Scientist: How does a nanobody grip a site where greasy helix faces sit beside charged side chains and a glycine-rich loop? Water competes for every polar group there. The target is a Nif11 domain-containing protein from Prochlorococcus.

Target sequence: MANQLGQFIRKSKSDASLKAQLKSNCADVVAIAKAHGFVITEEDLNDFEESSKAFIDRTIKSIGMGDPEETMKRYQVYNLVLSAWIRQKTKPIQL

Starting nanobody: DVQLVESGGGVVQPGGSLRLSCVASGYSVSSLDMGWYRQAPGKEREKVAHIYRPGNINYADSAKGRFTISRDESKNTVYLQMNSLRPEDTAAYYCRAYHPFLFTSYWGQGTLVTVSS

A model of the two together, with the target as the first chain:
């Protein structure tokens, strides 16, 4: 059901309620997707994460003196589903 | 949430050296794009040196050959070694972290570097 992730990502760019849920520090991406009618697995999200990271890394390596934040905005790489998934998986490090 | 704490600024004579430190919390420095910026009085803030998550490094022309950025994952710290300092290097120096997958920037409060006779 790879198409469901694409549809979920598209909805996340226009739906205010979904945006707010995905911005939460406690977001559970699979549960949020299910509540909005999408069946998305952790494997789907891990695959999406891997391809997204590869693209972002290639972009960053090739920007020369450019600013990564401005470059991500210019290429419209920003994605609430990606950021929510990364946040969910990445527990804060105690130092 | 990421917090960045700079240290190592001070007053130094021309030709001297300083090492700035930026201790990060929240994420490993090796998972972030880390950089040093500076702002002199009456001037716009400018990029000095940047170390990207994969390890590649970029310097402003004014810093090349004199400044070295590095990171120490065991101390979760990024350094800026500044050698052959000149009066025009006088500025407030700021550490910046950018999370390339969360699309979020974090800034330190800055540390003052003064280079004068």
């Amino acid at each position: 059901m790879a198409n469901q992730l694409g549809q979920f990502i598209r909805k996340s760019k226009s739906d205010a309620s979904l945006k707010a849920q995905l911005k939460s520090n406690c977001a559970d991406v699979v549960a949020i997707a299910k509540a909005h009618g999408f069946v998305i697995t952790e494997e789907d999200l891990n695959d999406f994460e891997e391809s997204s990271k590869a693209f972002i890394d290639r972009t960053i390596k090739s920007i020369g003196m450019g600013d990564p934040e401005e470059t991500m905005k210019r290429y419209q790489v920003y994605n609430l589903v990606l950021s929510a998934w990364i946040r969910q998986k990445t527990k804060p490090i105690q130092l | 949430d990421v917090q960045l704490v700079e240290s190592g600024g001070g007053v130094v004579q021309p030709g001297g050296s300083l090492r700035l430190s930026c201790v990060a919390s929240g994420y490993s420095v090796s998972s972030l794009d880390m950089g040093w910026y500076r702002q002199a009085p009456g001037k716009e803030r400018e990029k000095v040196a940047h170390i990207y998550r994969p390890g590649n490094i970029n310097y402003a022309d004014s810093a090349k050959g004199r400044f070295t950025i590095s990171r120490d994952e065991s101390k979760n710290t990024v350094y800026l070694q500044m050698n052959s300092l000149r009066p025009e290097d006088t500025a407030a120096y700021y550490c910046r972290a950018y999370h390339p997958f969360l699309f979020t920037s974090y800034w330190g409060q800055g540390t003052l570097v003064t280079v004068s006779s």

Colleague: It has to cover the greasy surface without leaving buried polar groups unpartnered. Every structure and binding outcome here is a computed prediction, with nothing measured. Numbering runs sequentially along each chain, with no antibody scheme.

Scientist: What do Gly26→Leu and Ser28→Ala do in the binder's CDR1 loop?

Colleague: The pair is predicted to boost binding and is kept. Leu26 retains glycine's backbone hydrogen bond to target Ile93 and adds contact with Pro92, while Ala28, like serine, only grazes Ile93. Elsewhere, binder Asn58 bonds to the target's Gly64 backbone and binder Asn76 meets Ile93. Covering proline with a greasy side chain plausibly helps, though neither swap is isolated.

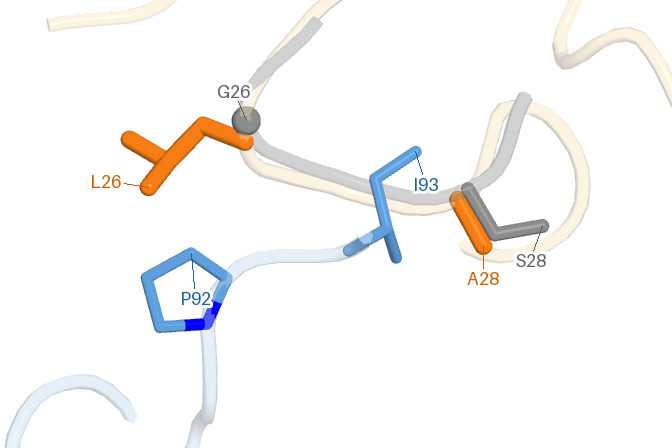
Gly26→Leu and Ser28→Ala beside target Pro92 and Ile93, with old side chains gray, new ones orange and target residues blue. Each close-up shows one of several predicted models, with close polar atoms joined by dashes; some don't hold up in repeat predictions, and the text doesn't count them.

Scientist: On that background, what about Tyr52→Arg in CDR2 with Ser105→Arg in CDR3?

Colleague: Predicted binding is stronger, making this the best design so far. Arg52 keeps tyrosine's hydrogen bonds to the target backbone at Gly64 and Gly66 and adds one at Ile60, but gives up Pro68. Arg105 turns serine's hydrogen bond with target Glu69 into a salt bridge. Binder Pro54 loses its contacts. Arginine suits both backbone oxygens and acids, so either swap could contribute.

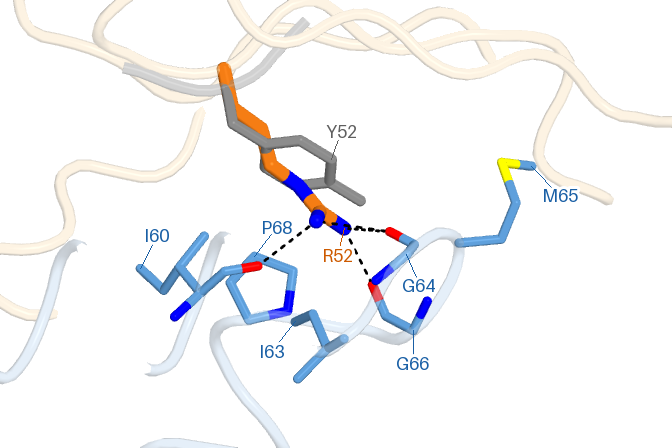
Tyr52→Arg near target Ile60, Gly64, Gly66 and Pro68.

Scientist: And Tyr27→Phe in CDR1 with Phe103→Tyr in CDR3?

Colleague: That mutant underperforms badly in silico, with no reliable placement on the target. Tyr27 normally rests against target Thr90, and Phe103 sits among Ile56, Met72, Val77, Tyr78, Leu82 and Ser83. A hydroxyl could be costly in that largely greasy pocket, but both swaps remain suspects.

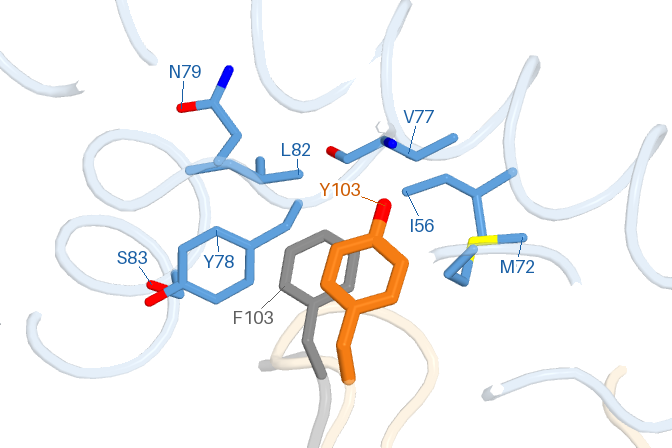
Phe103→Tyr laid onto the earlier pose, among target Ile56, Met72, Val77, Tyr78 and Leu82.

Scientist: Suppose CDR3 takes Phe101→Arg and Arg105→Leu.

Colleague: Predicted binding is far weaker, and the complex becomes uncertain. Phe101 lies against target Lys53, Ile56 and Ile86, where arginine would bring positive charge beside a lysine and greasy groups. Leucine, meanwhile, cannot replace Arg105's salt bridge to target Glu69. Either mismatch might be responsible.

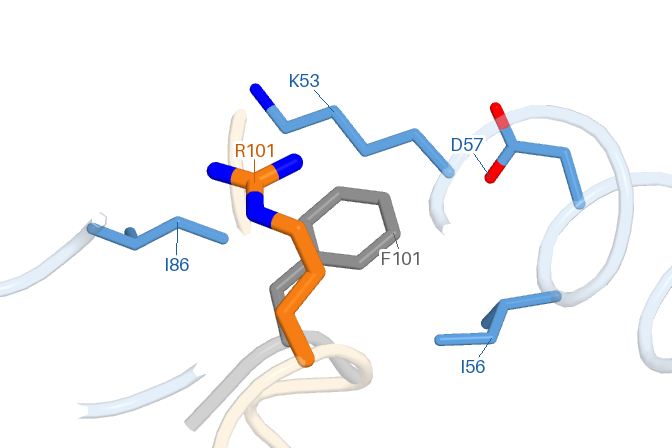
Phe101→Arg laid onto the earlier pose, near target Lys53, Ile56 and Ile86.

Scientist: What about Phe103→Leu alone?

Colleague: It is predicted to diminish binding sharply, leaving no trustworthy binding arrangement. Leucine is hydrophobic too, so I infer that the pocket between target Ile56, Met72 and Leu82 needs the reach or flat shape of phenylalanine's ring.

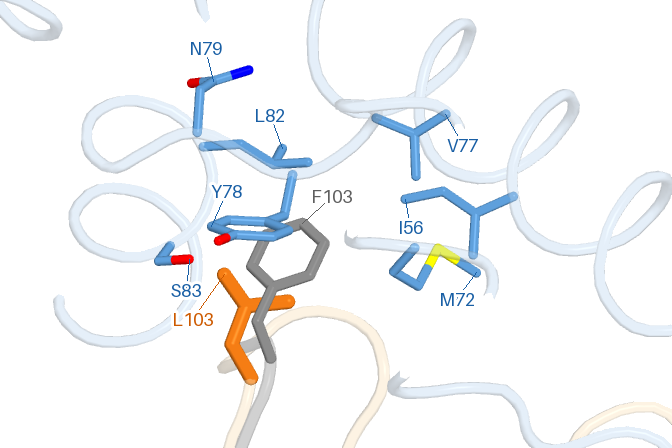
Phe103→Leu among target Ile56, Met72, Val77, Tyr78 and Leu82.

Scientist: How do Asn58→Met in CDR2 and Tyr98→Val in CDR3 fare?

Colleague: They underperform heavily in silico, and the model cannot settle on a complex. Asn58 ordinarily touches target Met65, while Tyr98 spans Pro68, Glu69 and Met72. Short, branched valine probably cannot cover that stretch, although the methionine may share the blame.

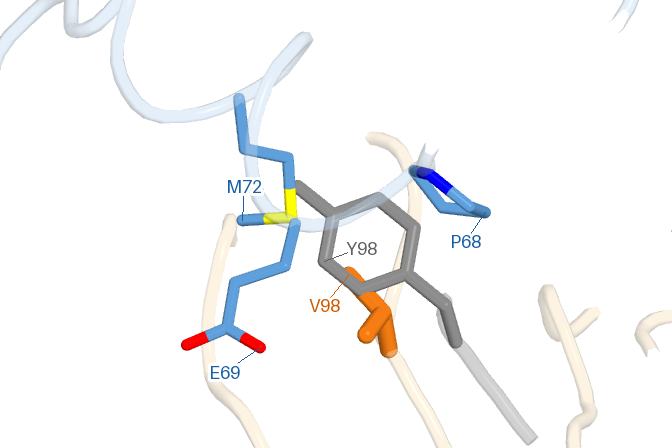
Tyr98→Val beside target Pro68, Glu69 and Met72.

Scientist: And Arg52→Thr by itself?

Colleague: Predicted binding is weaker. Threonine still touches target Ile60 but loses Ile63 and the backbone hydrogen bonds to Ile60, Gly64 and Gly66. It seems too short to reach the loop, and binder Pro54 regaining target Asp57 does not compensate.

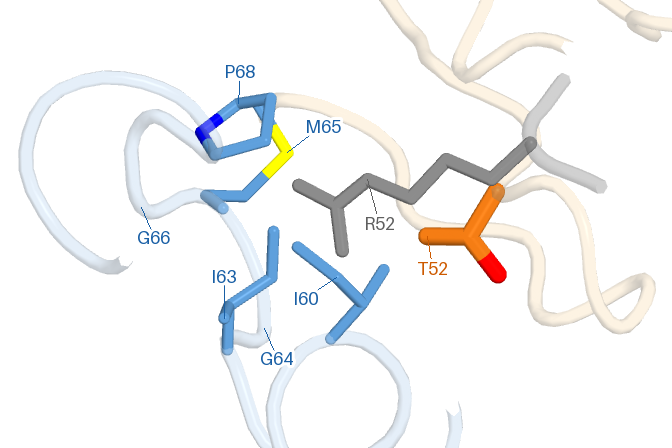
Arg52→Thr near target Ile60, Ile63, Gly64 and Gly66.

Scientist: What happens with Phe101→Leu?

Colleague: Predicted binding is essentially unchanged, so phenylalanine stays. Leucine holds on to target Lys53 and Ile86 while losing Ile56. A smaller hydrophobic group apparently suffices here, unlike at binder position 103.

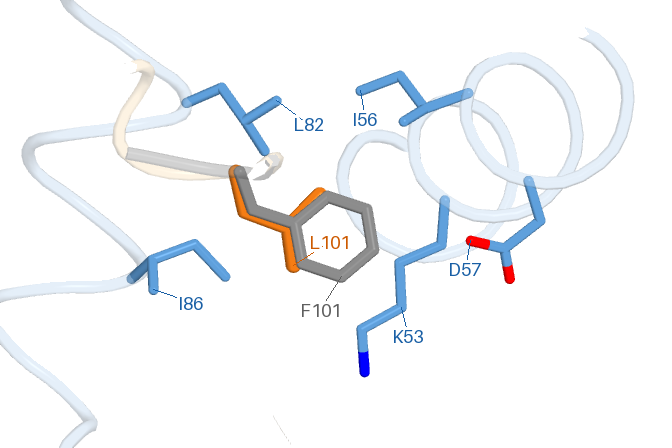
Phe101→Leu near target Lys53, Ile56 and Ile86.

Scientist: Now take Leu26→Asp with Phe101→Arg.

Colleague: Together they are predicted to diminish binding greatly, with no dependable pose. Aspartate puts charge where Leu26 covers target Pro92, and arginine does likewise where Phe101 covers Ile56 and Ile86. Both mutants carrying Arg101 fare poorly, which is suggestive, but each has a second swap.

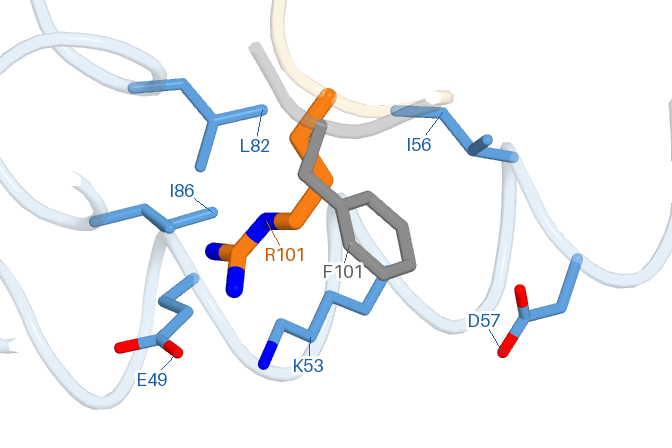
Phe101→Arg laid onto the earlier pose, near target Lys53, Ile56, Asp57 and Ile86.

Scientist: What about Tyr98→Ile with Arg105→Ser?

Colleague: This mutant underperforms in silico. Ile98 reaches only target Pro68, dropping Glu69 and Met72, and Ser105 merely brushes Glu69 where arginine makes a salt bridge. Both loosen the modelled hold on the same helix, so their costs cannot be separated.

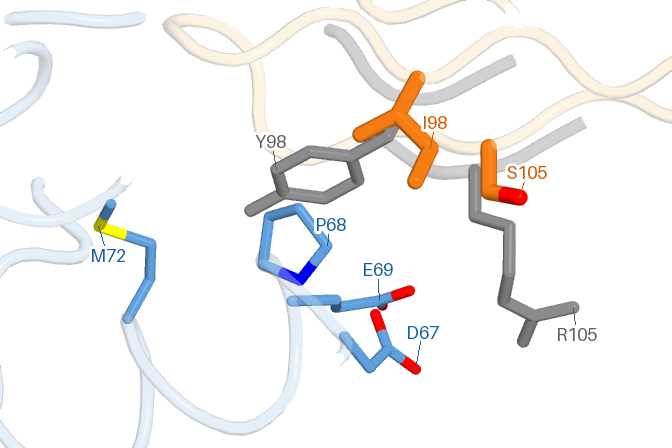
Tyr98→Ile and Arg105→Ser near target Pro68, Glu69 and Met72.

Scientist: And Arg52→Thr combined with Arg96→Lys in CDR3?

Colleague: Predicted binding is much weaker. Thr52 again loses the backbone bonds. Arg96 bridges target Asp67 and Glu69, whereas lysine pairs only with Asp67. Binder Phe103 also loses target Met72, despite gains at binder Asp33 and Asn58. The drop exceeds that for Thr52 alone, suggesting that arginine's broad, forked tip matters for engaging both acids.

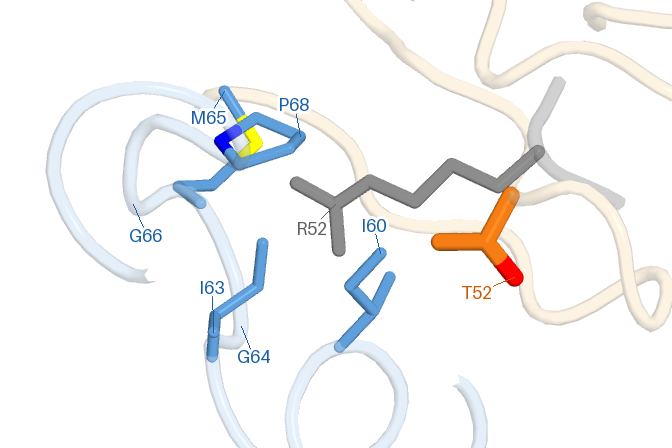
Arg52→Thr beside target Ile60 and the Gly64 to Gly66 loop.

Scientist: How about Arg52→Tyr with Tyr98→Phe?

Colleague: The combination is predicted to diminish binding. Tyr52 gains target Pro68 but keeps only the Gly64 backbone bond. Phe98 touches the same residues as tyrosine. Although new contacts appear elsewhere, binder Phe103 slips away from target Ile56, Val77 and Leu82. The lost bonds or the looser pocket could explain the result.

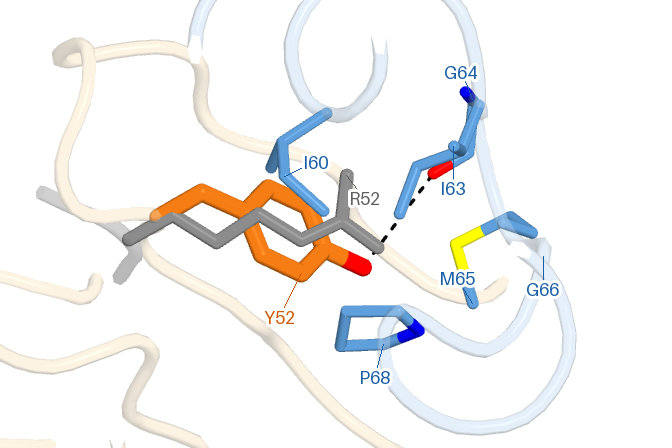
Arg52→Tyr near target Ile60, Gly64, Gly66 and Pro68.

Scientist: What does Tyr98→Met do alone?

Colleague: It underperforms severely in silico, and no convincing complex emerges. Methionine is long and greasy but flexible, so the surface formed by target Pro68, Glu69 and Met72 seems to prefer a rigid ring. That also fits the valine and isoleucine mutants.

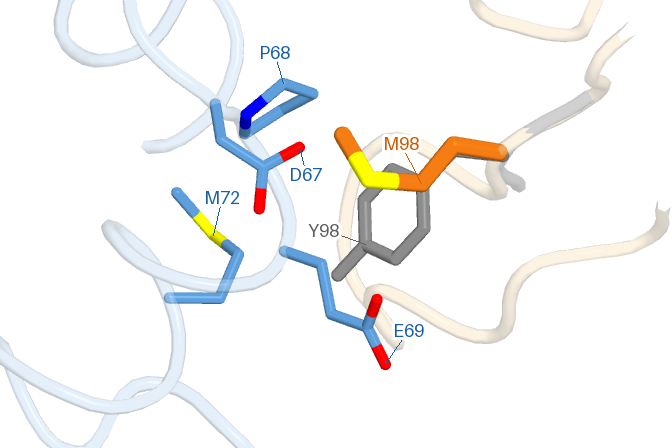
Tyr98→Met laid onto the earlier pose, beside target Pro68, Glu69 and Met72.

Scientist: And Pro54→Gln in CDR2?

Colleague: That outperforms in silico and becomes the best design so far. Proline has no consistent target contact at this stage, whereas glutamine rests against Asp57. Binder Arg52 loses its Ile60 backbone bond and its Ile63 contact, so the contacts only partly explain the gain. A polar side chain may suit that acidic spot, or removing proline may relax the loop.

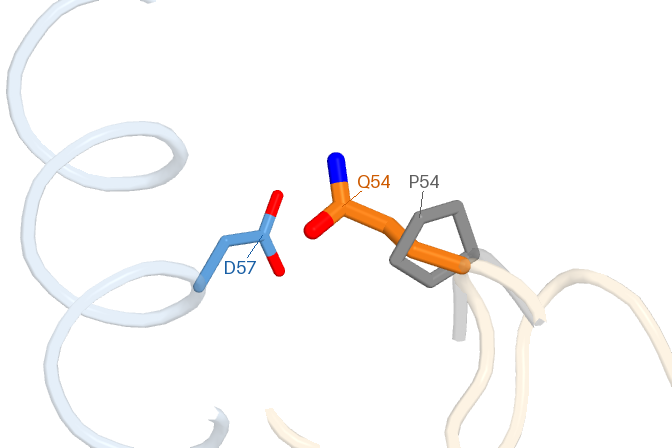
Pro54→Gln beside target Asp57.

Scientist: With Gln54 in place, what about Asp33→Asn in CDR1 and Phe101→Trp?

Colleague: Predicted binding is far weaker, with the binder's placement unresolved. Asp33 only skims target Ile60 and Pro68, though its charge might support the binder's own loops. Tryptophan may crowd the space Phe101 occupies by target Lys53, Ile56 and Ile86. Neither explanation is tested separately.

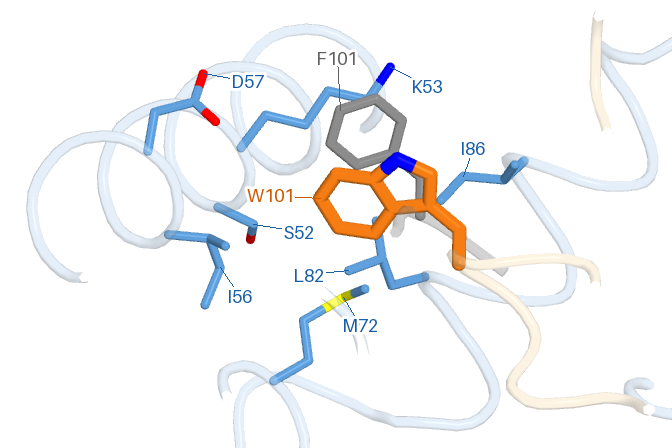
Phe101→Trp near target Lys53, Ile56 and Ile86.

Scientist: What about Phe103→Trp?

Colleague: It is predicted to diminish binding substantially. Tryptophan still touches target Met72, Tyr78, Asn79, Leu82 and Ser83 but misses Ile56 and Val77, and binder Tyr98 loses Met72. The bigger ring apparently cannot seat as phenylalanine does. Given the leucine result, this pocket looks selective in both size and shape.

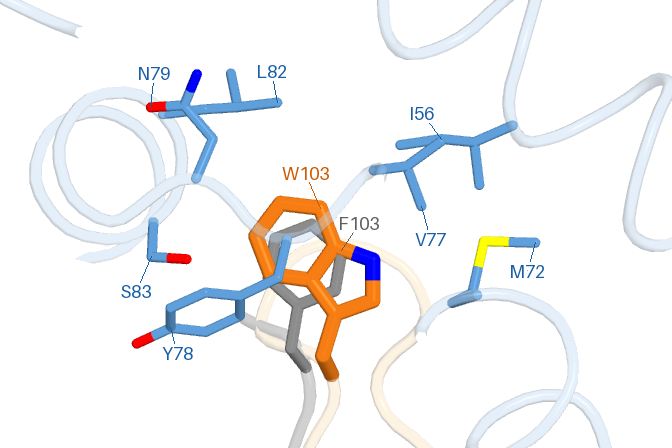
Phe103→Trp among target Ile56, Met72, Val77, Tyr78 and Leu82.

Scientist: And Arg52→Tyr on its own?

Colleague: The mutant underperforms by a wide margin in silico. Tyrosine bonds to the target backbone at Met65 and Gly66 and leans on Met65, abandoning Ile60 and Gly64. Binder His50 loses Met65. Since tyrosine still makes hydrogen bonds, arginine's advantage probably lies in its geometry or charge.

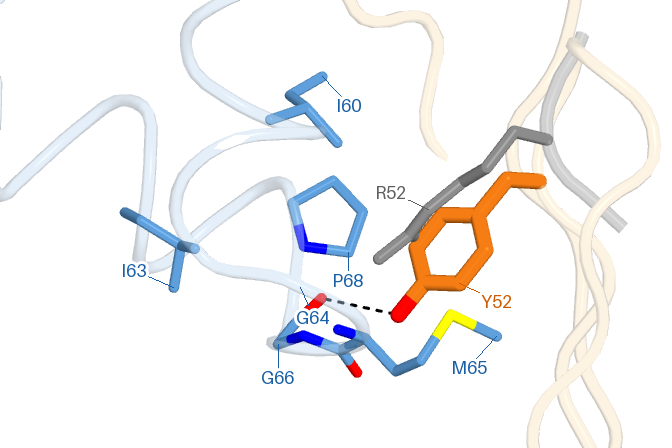
Arg52→Tyr near target Ile60, Gly64, Met65 and Gly66.

Scientist: How do Tyr27→Trp and Tyr98→Phe fare together?

Colleague: Predicted binding holds about level, and neither swap is kept. Trp27 adds target Pro92 to its Thr90 contact, and Phe98 preserves tyrosine's contacts. Binder Phe103 trades target Ile56, Val77 and Leu82 for Glu69 and Lys73, while binder Pro100 gains Ile60. The hydroxyl at 98 looks dispensable here, though gains and losses could be cancelling.

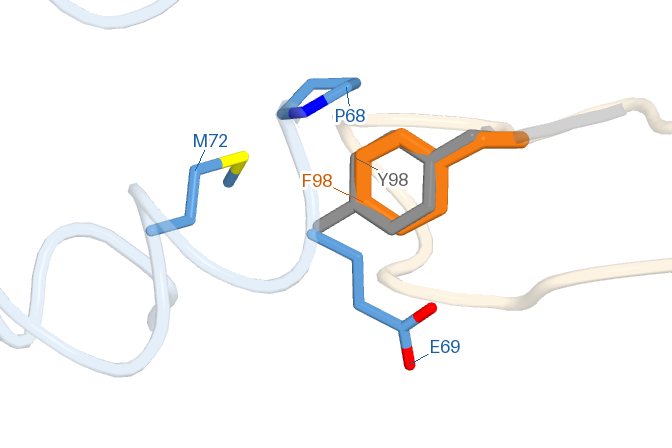
Tyr98→Phe beside target Pro68, Glu69 and Met72.

Scientist: What does Asn58→Phe do?

Colleague: Predicted binding is weaker. The ring keeps target Met65 but loses Gly64. Binder Pro100 gains target Ile60, yet framework Lys47 loses its contact with Met65 and its hydrogen bond to the Gly66 backbone. The added bulk may disturb how the target loop nestles against the binder.

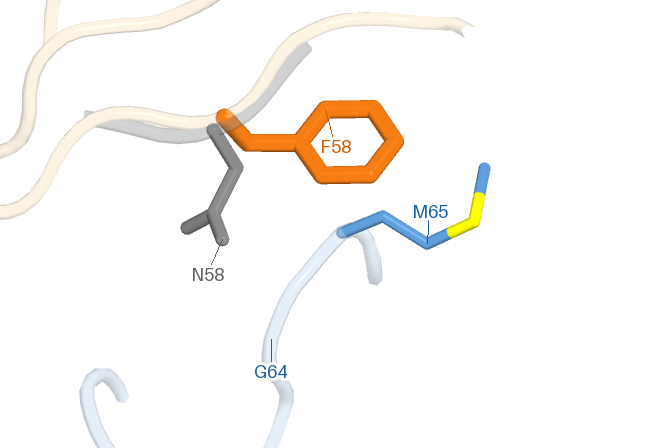
Asn58→Phe beside target Gly64 and Met65.

Scientist: Which design comes out best overall?

Colleague: The one carrying Gly26→Leu, Ser28→Ala, Tyr52→Arg, Pro54→Gln and Ser105→Arg. Its predicted binding is far stronger than the starting nanobody's, and its interface is modelled with confidence.

Final sequence: DVQLVESGGGVVQPGGSLRLSCVASLYAVSSLDMGWYRQAPGKEREKVAHIRRQGNINYADSAKGRFTISRDESKNTVYLQMNSLRPEDTAAYYCRAYHPFLFTRYWGQGTLVTVSS

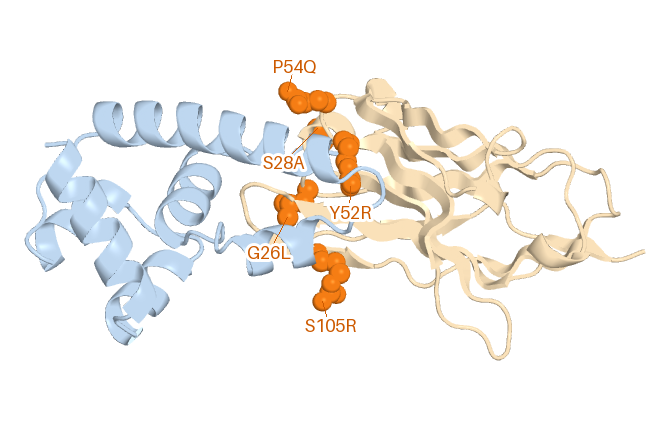
The final complex, with the target pale blue, the binder pale orange and side chains that differ from the start as orange spheres.

Scientist: So what does this target want from a binder?

Colleague: The predictions favor a hydrophobic CDR3 flanked by arginines. Binder position 103 wants phenylalanine for the pocket around target Ile56, Met72 and Leu82. Position 98 wants an aromatic ring over Pro68, Glu69 and Met72, while 101 accepts phenylalanine or leucine, with Leu102 alongside on target Ile86. Binder Arg96 and Arg105 meet the acidic patch of Asp67 and Glu69, and Arg52 reaches the backbone of the glycine-rich loop. At the edges, the favored design sets Leu26 against target Pro92, and Arg53 and Gln54 against Asp57.

The predictions argue against resizing Phe103, removing the ring at 98, putting threonine or tyrosine at 52, or placing phenylalanine at 58. Charge at 26 or 101, tryptophan at 101, tyrosine at 103 and lysine at 96 also look risky, though that evidence comes only from paired swaps.